# Side-chain replacements in a nanobody against glutathione S-transferase

Target, glutathione S-transferase from Amniota: MQGRDIISLYTFERNNPKHSQVFSGHSLPRHLARTYGLYGKDQREAALLDMVNDGVEDLRLKYIQLIYQNYESGKAAYVEALPGQLRPFENLLSKNHGGKAFIVGDHISFADYNLVELMRNHLVLAAGCLASCPLLAAYVERVSARPHLRTYLESAAHCDRPINGNGKQ

Starting nanobody, numbered sequentially rather than by an antibody scheme: QVQLVESGGGLVQAGGSLRLSCAASGFTVSGRYMAWYRQAPGKEREWVAAIVGDLDITKYADSVKGRFTISRDNAKNTVYLQMNSLKPEDTAVYYCYVLLVRVYWGQGTQVTVSA

A model of the two together, with the target as the first chain:
Amino acid sequence: MQGRDIISLYTFERNNPKHSQVFSGHSLPRHLARTYGLYGKDQREAALLDMVNDGVEDLRLKYIQLIYQNYESGKAAYVEALPGQLRPFENLLSKNHGGKAFIVGDHISFADYNLVELMRNHLVLAAGCLASCPLLAAYVERVSARPHLRTYLESAAHCDRPINGNGKQ
Amino acid sequence: QVQLVESGGGLVQAGGSLRLSCAASGFTVSGRYMAWYRQAPGKEREWVAAIVGDLDITKYADSVKGRFTISRDNAKNTVYLQMNSLKPEDTAVYYCYVLLVRVYWGQGTQVTVSA
């Protein structure tokens, strides 16, 4: 298994109820990213990737709060707020080769896999949520279409598992 | 080219039943996350039911649990929504949905439940 396959697996596996307790700390994906060259080309890109990934995790915490704490009463307001929550990622893409590259730099990183996984979960939550973020929408499609990731996304190992432990999505 | 085509909608009295079909082309429905959404006039499109995985794990919105059943026929590459005990509040356009590398929608089929 190549390193990018390992990072994709860990990124998409951490929402698995069986694995989420094991991977909740997030330090393992970054260690793997350093090992497999998924952490930018230099220290400046690595710092930017850390900042971007912190932003991804900030949104993930809000998503988790919705799913586990107030799904029925909070979903409409959460979905209405999504365009504003997603715009920083749209803006970051627009500043990097017009959104045709990756979230930082010219090579895929752990933060791209983390962001794409979160966006795909949001597309299940609210199928139209990327309509006002065309660069982000194209980016999610482009990354999802990478051969090894596409194979995983289409596999039973991915498809047979619930997105969230309580079955809400 | 990915395409989803819904059929089976119509007018039915409250308490009645309908079966919706979503014929898929351009991909294989087996194992995929597929869902039905519906949109009532003046409301946002809402999730109704989903089926996923090789074990056909099914999930339902609380408003339809016990009344609706999602299923699929892999040989016909088709997903179904059996709707029983229909209520006027089930009146909506029903859309088939798949998430592959991107979201794809069908054109929708109208379901109207009269009191």
């Amino acid at each position: 298994m190549q390193g990018r396959d390992i990072i994709s697996l860990y990124t998409f596996e951490r929402n698995n109820p069986k694995h989420s307790q094991v991977f909740s700390g997030h330090s393992l994906p970054r260690h793997l990213a350093r090992t497999y060259g998924l952490y930018g080309k230099d220290q400046r890109e690595a710092a930017l990737l850390d900042m971007v990934n912190d932003g991804v995790e900030d949104l993930r915490l809000k998503y988790i709060q919705l799913i586990y704490q107030n799904y029925e009463s909070g979903k409409a307001a959460y979905v209405e707020a999504l365009p504003g929550q997603l715009r920083p990622f749209e803006n970051l893409l627009s500043k990097n080769h017009g959104g045709k590259a990756f979230i930082v730099g010219d090579h895929i990183s752990f933060a791209d896999y983390n962001l794409v996984e979160l966006m795909r979960n949001h597309l299940v939550l609210a199928a139209g949520c990327l309509a006002s973020c065309p660069l982000l929408a194209a980016y999610v499609e482009r990354v999802s279409a990478r051969p090894h990731l596409r194979t995983y996304l289409e596999s039973a190992a991915h498809c047979d598992r619930p997105i969230n432990g309580n079955g809400k999505q | 080219q990915v395409q989803l085509v819904e059929s089976g909608g119509g007018l039915v009295q409250a308490g009645g039943s309908l079966r919706l079909s979503c014929a898929a082309s351009g991909f294989t429905v087996s194992g995929r996350y597929m869902a039905w959404y519906r949109q009532a006039p003046g409301k946002e499109r809402e999730w109704v039911a989903a089926i996923v995985g090789d074990l056909d794990i099914t999930k339902y919105a609380d408003s339809v649990k016990g009344r609706f059943t999602i299923s699929r026929d892999n040989a016909k590459n088709t997903v179904y929504l059996q709707m029983n005990s229909l209520k006027p509040e089930d009146t909506a356009v029903y859309y088939c949905y798949v998430l592959l590398v991107r979201v794809y929608w069908g054109q929708g089929t109208q379901v109207t439940v009269s009191a």

All structures and outcomes here were predicted by a model, and none was checked by experiment.

## Design 1: Asp54Arg

The binder's Asp54, in CDR2, made a backbone hydrogen bond to the target's Asp160, with their negative charges close together. Replacing it with arginine brought a large predicted gain, and this design became the current lead. Arg54 kept the bond, formed a salt bridge with Asp160 and rested against target Ala156. Turning repulsion into attraction probably explained the gain.

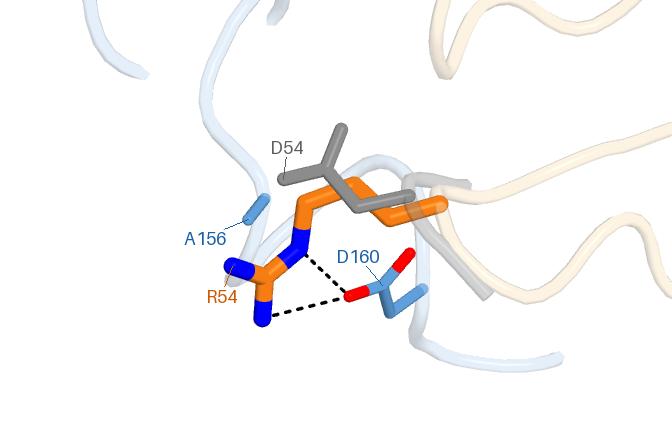
Asp54Arg beside target Ala156 and Asp160, with the old side chain gray, the new one orange and target residues blue. Dashes in these pictures mark polar contacts in a single prediction; a bond that most other predictions lack is treated as absent in the text.

## Design 2: Val103Thr

Val103 in CDR3 lay against the target's Leu123. Threonine was computed to be neutral and was not kept. Similar in shape to valine, it preserved that contact, and its hydroxyl apparently added nothing.

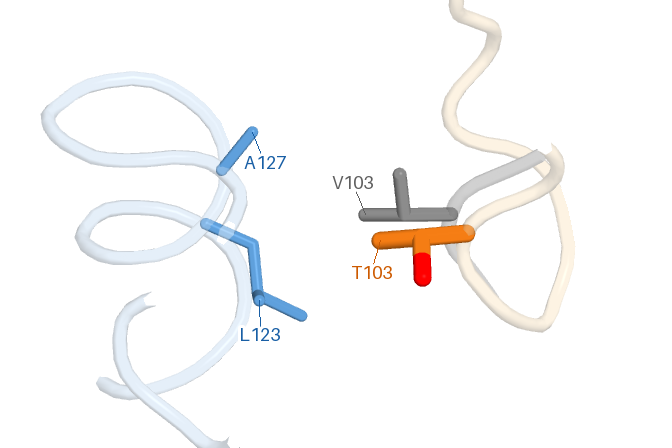
Val103Thr with target Leu123 and Ala127.

## Design 3: Leu99Tyr

Leu99, also in CDR3, touched the target's Arg120 and Leu123. With tyrosine there, the nanobody was far less likely to bind, by the model. No reliable binding arrangement emerged, so there were no contacts to interpret. The ring may have been too bulky for the site.

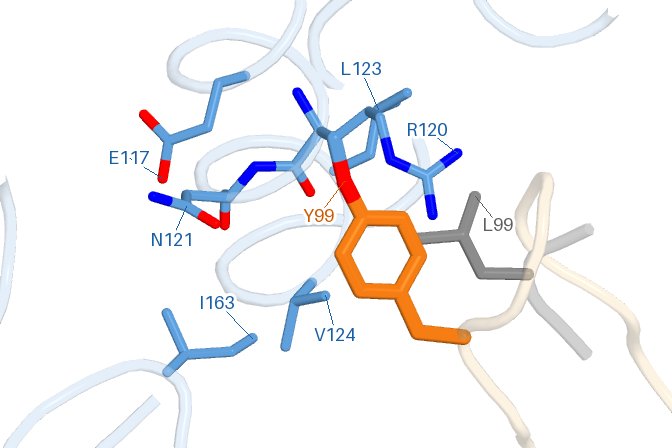
Leu99Tyr among target residues including Arg120, Leu123 and Val124.

## Design 4: Tyr33Ile

In CDR1, Tyr33 leaned on target Val124 and hydrogen-bonded to target Gln169. Isoleucine produced a large predicted loss. It still met Val124, but the hydrogen bond disappeared, as did the packing of binder Arg32 and Lys59 against target Glu154 and Gln169, respectively. A short, nonpolar side chain seemed a poor match for this partly polar site.

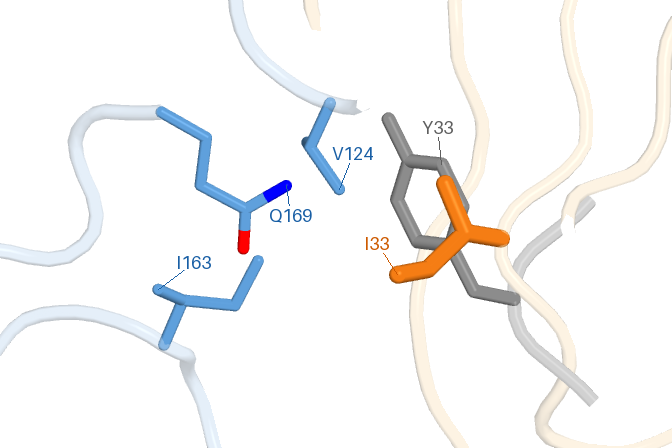
Tyr33Ile with target Val124, Ile163 and Gln169.

## Design 5: Tyr33Arg

The same tyrosine, contacting target Val124 and Gln169, was next replaced with arginine. This was computed to be favorable and joined Arg54 in the current lead. Arg33 also lacked the Gln169 bond, but it reached target Ile163 as well as Val124, suggesting that its length was useful.

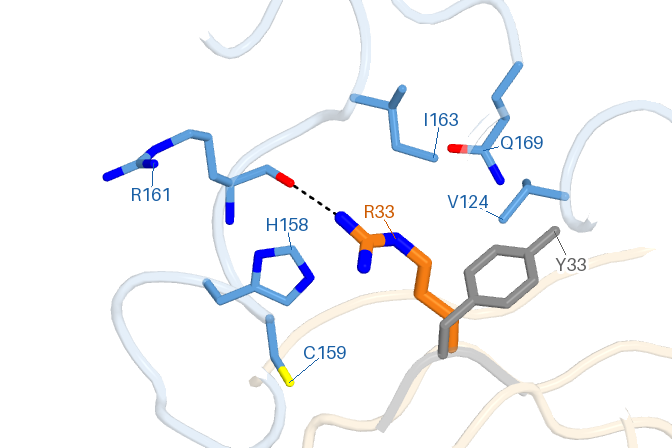
Tyr33Arg near target residues including Val124, Ile163 and Gln169.

## Design 6: Gly53Arg

Gly53 in CDR2 only grazed the target's Cys159 and Asp160. Arginine left predicted binding about the same, so glycine stayed. Arg53 lay against Asp160 and hydrogen-bonded to its backbone, while neighboring Arg54 lost contact with target Ala156. The two effects may have cancelled.

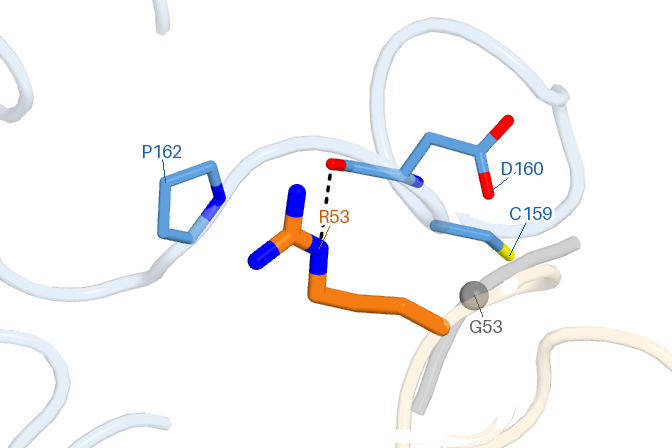
Gly53Arg with target Cys159, Asp160 and Pro162.

## Design 7: Arg54Asp and Val101Leu

Binder Arg54 touched target Ala156 and paired with Asp160, while Val101 in CDR3 sat against target Glu141, Ser144, Ala145 and Arg150. Together, the replacements were computed to be strongly unfavorable. Asp54 again put like charges together, Leu101 lost the Glu141 contact, and binder Lys59 no longer packed against target Gln169. Design 1 made the aspartate the likely cause, leaving leucine's own effect unknown.

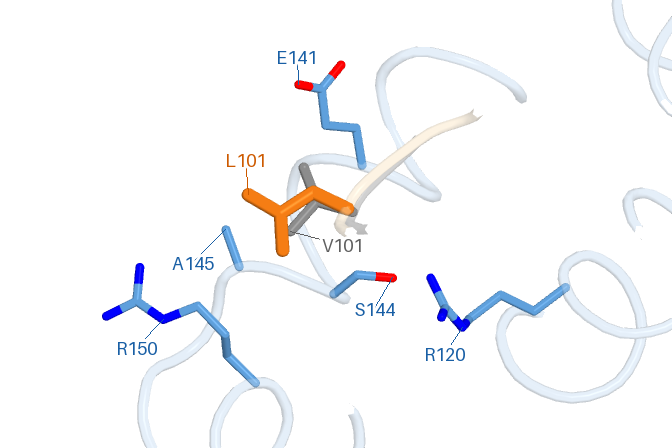
Val101Leu with target Arg120, Glu141, Ser144, Ala145 and Arg150.

## Design 8: Gly31Val

Gly31 in CDR1 scarcely reached the target's Cys159. Valine made binding more likely, by the model, and was carried forward. It settled against target Ala156 and Cys159, and this added nonpolar contact plausibly outweighed the loss of packing between binder Leu99 and target Arg120.

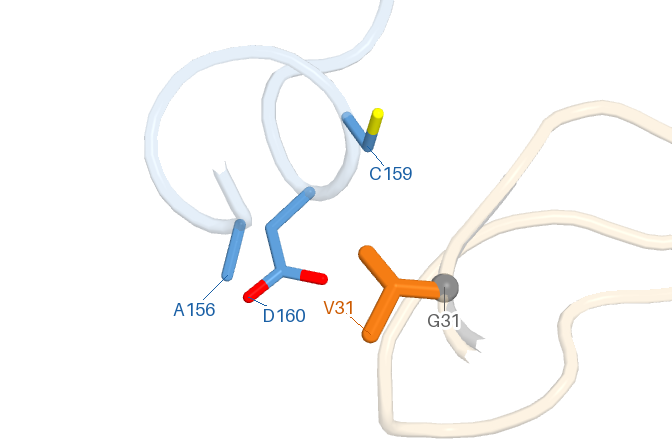
Gly31Val with target Ala156, Cys159 and Asp160.

## Design 9: Lys59Arg and Tyr97Ile

Lys59 in CDR2 hydrogen-bonded to the backbone of target Gly167 and touched Gln169. Tyr97 in CDR3 bonded to the backbone of target Leu123 and rested on Ala127. The double replacement gave a predicted gain, and both changes entered the current lead.

Arg59 retained lysine's contacts and added a hydrogen bond to Gln169, whereas Ile97 merely brushed Ala127. Elsewhere, the binder's framework Tyr37 gained a bond to the Ala127 backbone, its Val103 reached Ala127, and its Leu99 regained target Arg120, although its Arg32 stopped packing against target Glu154. Arginine's extra hydrogen-bond donors or the room freed at position 97 could have helped, but neither replacement was tried alone.

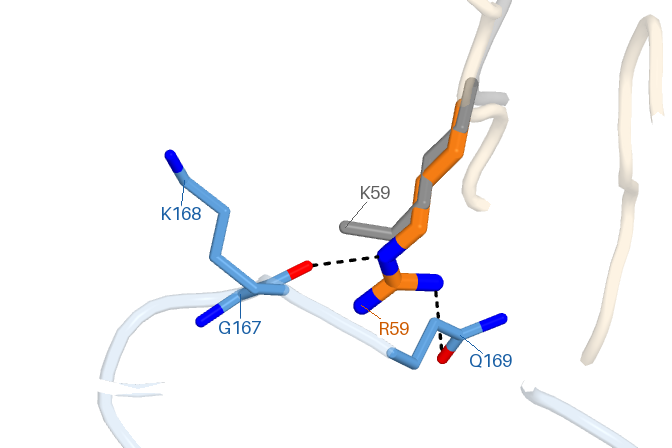
Lys59Arg with target Gly167, Lys168 and Gln169.

## Design 10: Arg33Lys and Ala50Glu

By now, binder Arg33 hydrogen-bonded to target Gln169 besides touching Val124 and Ile163. Ala50 in CDR2 made only marginal contact with Gln169. A large predicted loss followed the two replacements.

Lys33 kept only Val124, and Glu50 gained no partner. Binder Val52 and Arg54 lost packing against target Cys159 and Ala156, respectively, and binder Arg59 lost its Gln169 bond. Removing arginine's broad polar tip, introducing an acid at the interface, or both could have been responsible.

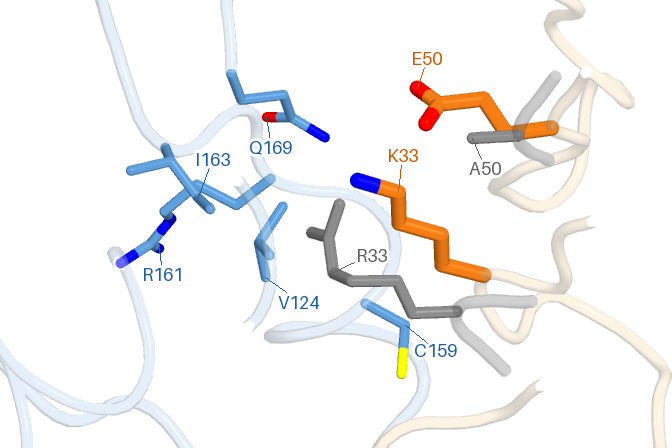
Arg33Lys and Ala50Glu near target residues including Val124, Ile163 and Gln169.

## Design 11: Leu100Val

Leu100 in CDR3 made a backbone hydrogen bond to the target's Arg120. Valine was computed to be highly unfavorable. That bond survived, so the local contacts did not explain the result. In CDR1, Val31 lost target Ala156 and Cys159, Arg32 regained packing against target Glu154, and Arg33 traded target Val124 for bonds to the backbone of His158 and Arg161. Valine's branching near the backbone may have altered how the nanobody sat.

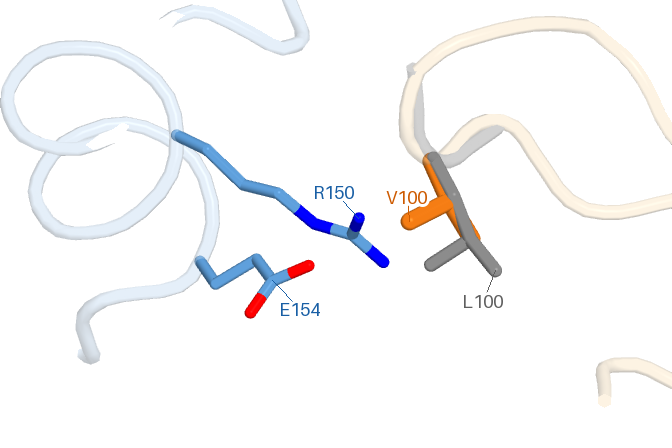
Leu100Val with target Arg150 and Glu154.

## Design 12: Val31Gly

Binder Val31 covered the target's Ala156 and Cys159. Going back to glycine made the design less likely to bind, by the model. Gly31 hardly met Cys159, binder Val52 lost it too, and binder Arg33 left target Val124 and Gln169. New CDR1 bonds to the target backbone apparently could not compensate, supporting the value of valine's packing.

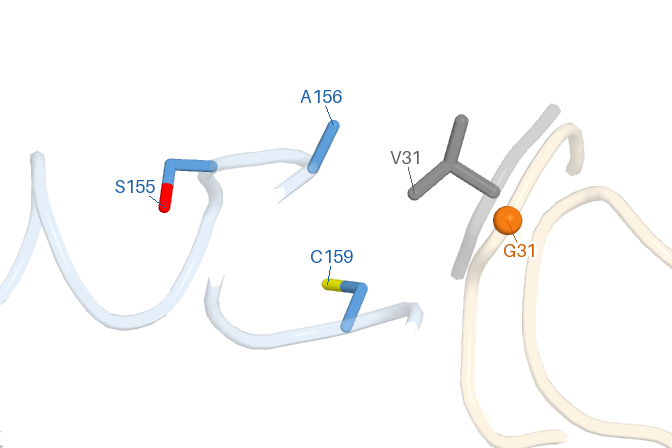
Val31Gly with target Ser155, Ala156 and Cys159.

## Design 13: Arg54Lys

Binder Arg54 lay against target Ala156 and held Asp160 through a salt bridge and a backbone hydrogen bond. Lysine brought no appreciable predicted change, and arginine stayed. Only the backbone bond remained, suggesting that positive charge near Asp160 mattered more than a particular salt bridge.

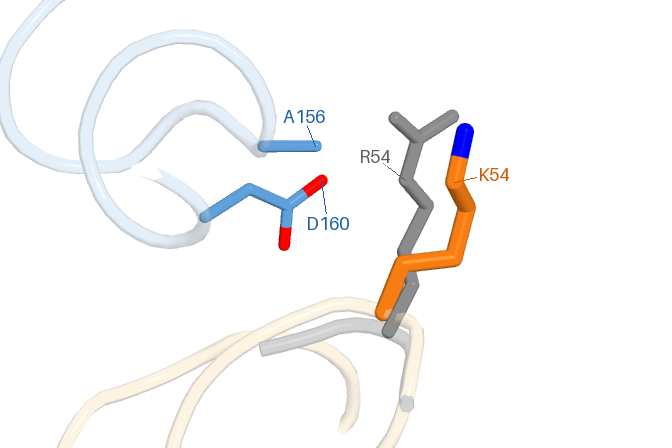
Arg54Lys with target Ala156 and Asp160.

## Design 14: Ile97Glu

Binder Ile97 had just a glancing contact with target Ala127. The model rated the glutamate version much less likely to bind. Glu97 only skimmed target Val124, while binder Arg33 and Arg59 lost their bonds to target Gln169, and binder Tyr37 its bond to Ala127. A negative charge without a target partner probably disturbed this network.

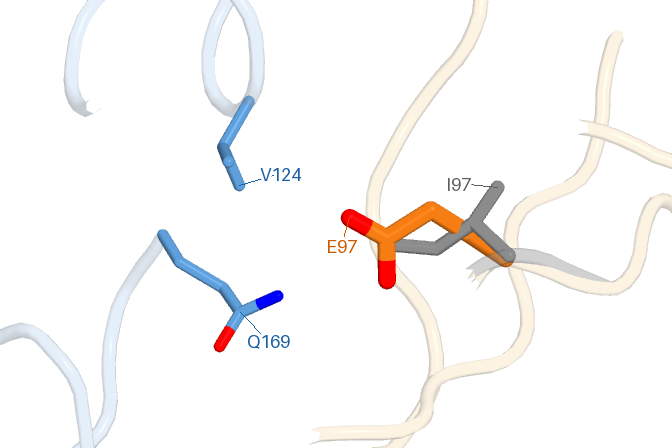
Ile97Glu with target Val124 and Gln169, the old binder overlaid on the new pose.

## Design 15: Arg54Tyr

Binder Arg54, still engaging target Ala156 and Asp160, was replaced with tyrosine. The result was a predicted loss. Tyr54 preserved the Ala156 contact and the backbone bond, but neither paired with nor packed against Asp160. Since lysine had been tolerated, the missing positive charge was the likeliest reason.

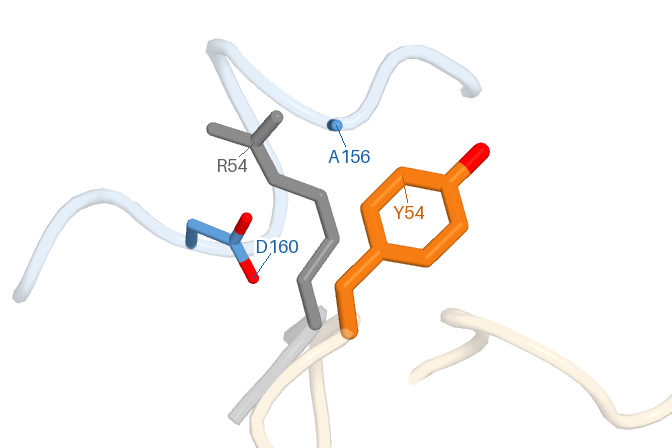
Arg54Tyr with target Ala156 and Asp160.

## Design 16: Arg33Tyr

Binder Arg33 contacted the target's Val124, Ile163 and Gln169. Restoring tyrosine was computed to be roughly neutral, and the current lead stood. Tyr33 gave up Ile163 and Gln169, and binder Arg59 lost its Gln169 bond, but tyrosine kept Val124 and bonded to its backbone, perhaps compensating. Arginine's advantage in design 5 therefore seemed to depend on the surrounding residues.

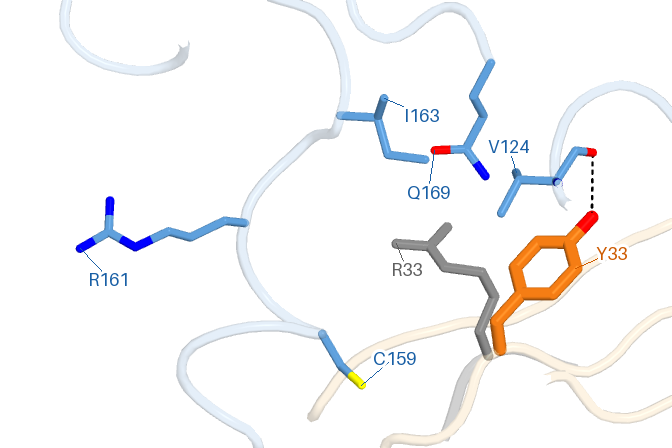
Arg33Tyr near target residues including Val124, Ile163 and Gln169.

## What this target wants from a binder

The best overall was design 9, carrying Gly31Val, Tyr33Arg, Asp54Arg, Lys59Arg and Tyr97Ile. By the model, it was far more likely to bind than the starting nanobody, and its interface was predicted with confidence.

Final sequence: QVQLVESGGGLVQAGGSLRLSCAASGFTVSVRRMAWYRQAPGKEREWVAAIVGRLDITRYADSVKGRFTISRDNAKNTVYLQMNSLKPEDTAVYYCIVLLVRVYWGQGTQVTVSA

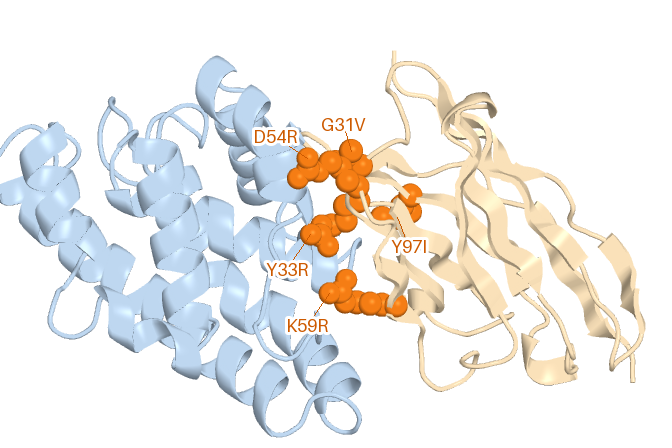
The final complex, with the target pale blue, the binder pale orange and side chains that differ from the start as orange spheres.

The predictions favored arginine or lysine at binder position 54, facing target Asp160, and valine at 31, against target Ala156 and Cys159. At position 33, beside target Val124, they favored a large side chain with a polar tip, either arginine or, in the final setting, tyrosine. Arg59, bonding to target Gly167 and Gln169, and nonpolar Ile97 were favored as a pair. In CDR3, which met the target around Arg120, leucine was preferred to the alternatives tried at 99 and 100, while 103 accepted valine or threonine.

The predictions argued against acids at binder positions 54 and 97, isoleucine at 33, tyrosine at 99, valine at 100, and Lys33 combined with Glu50.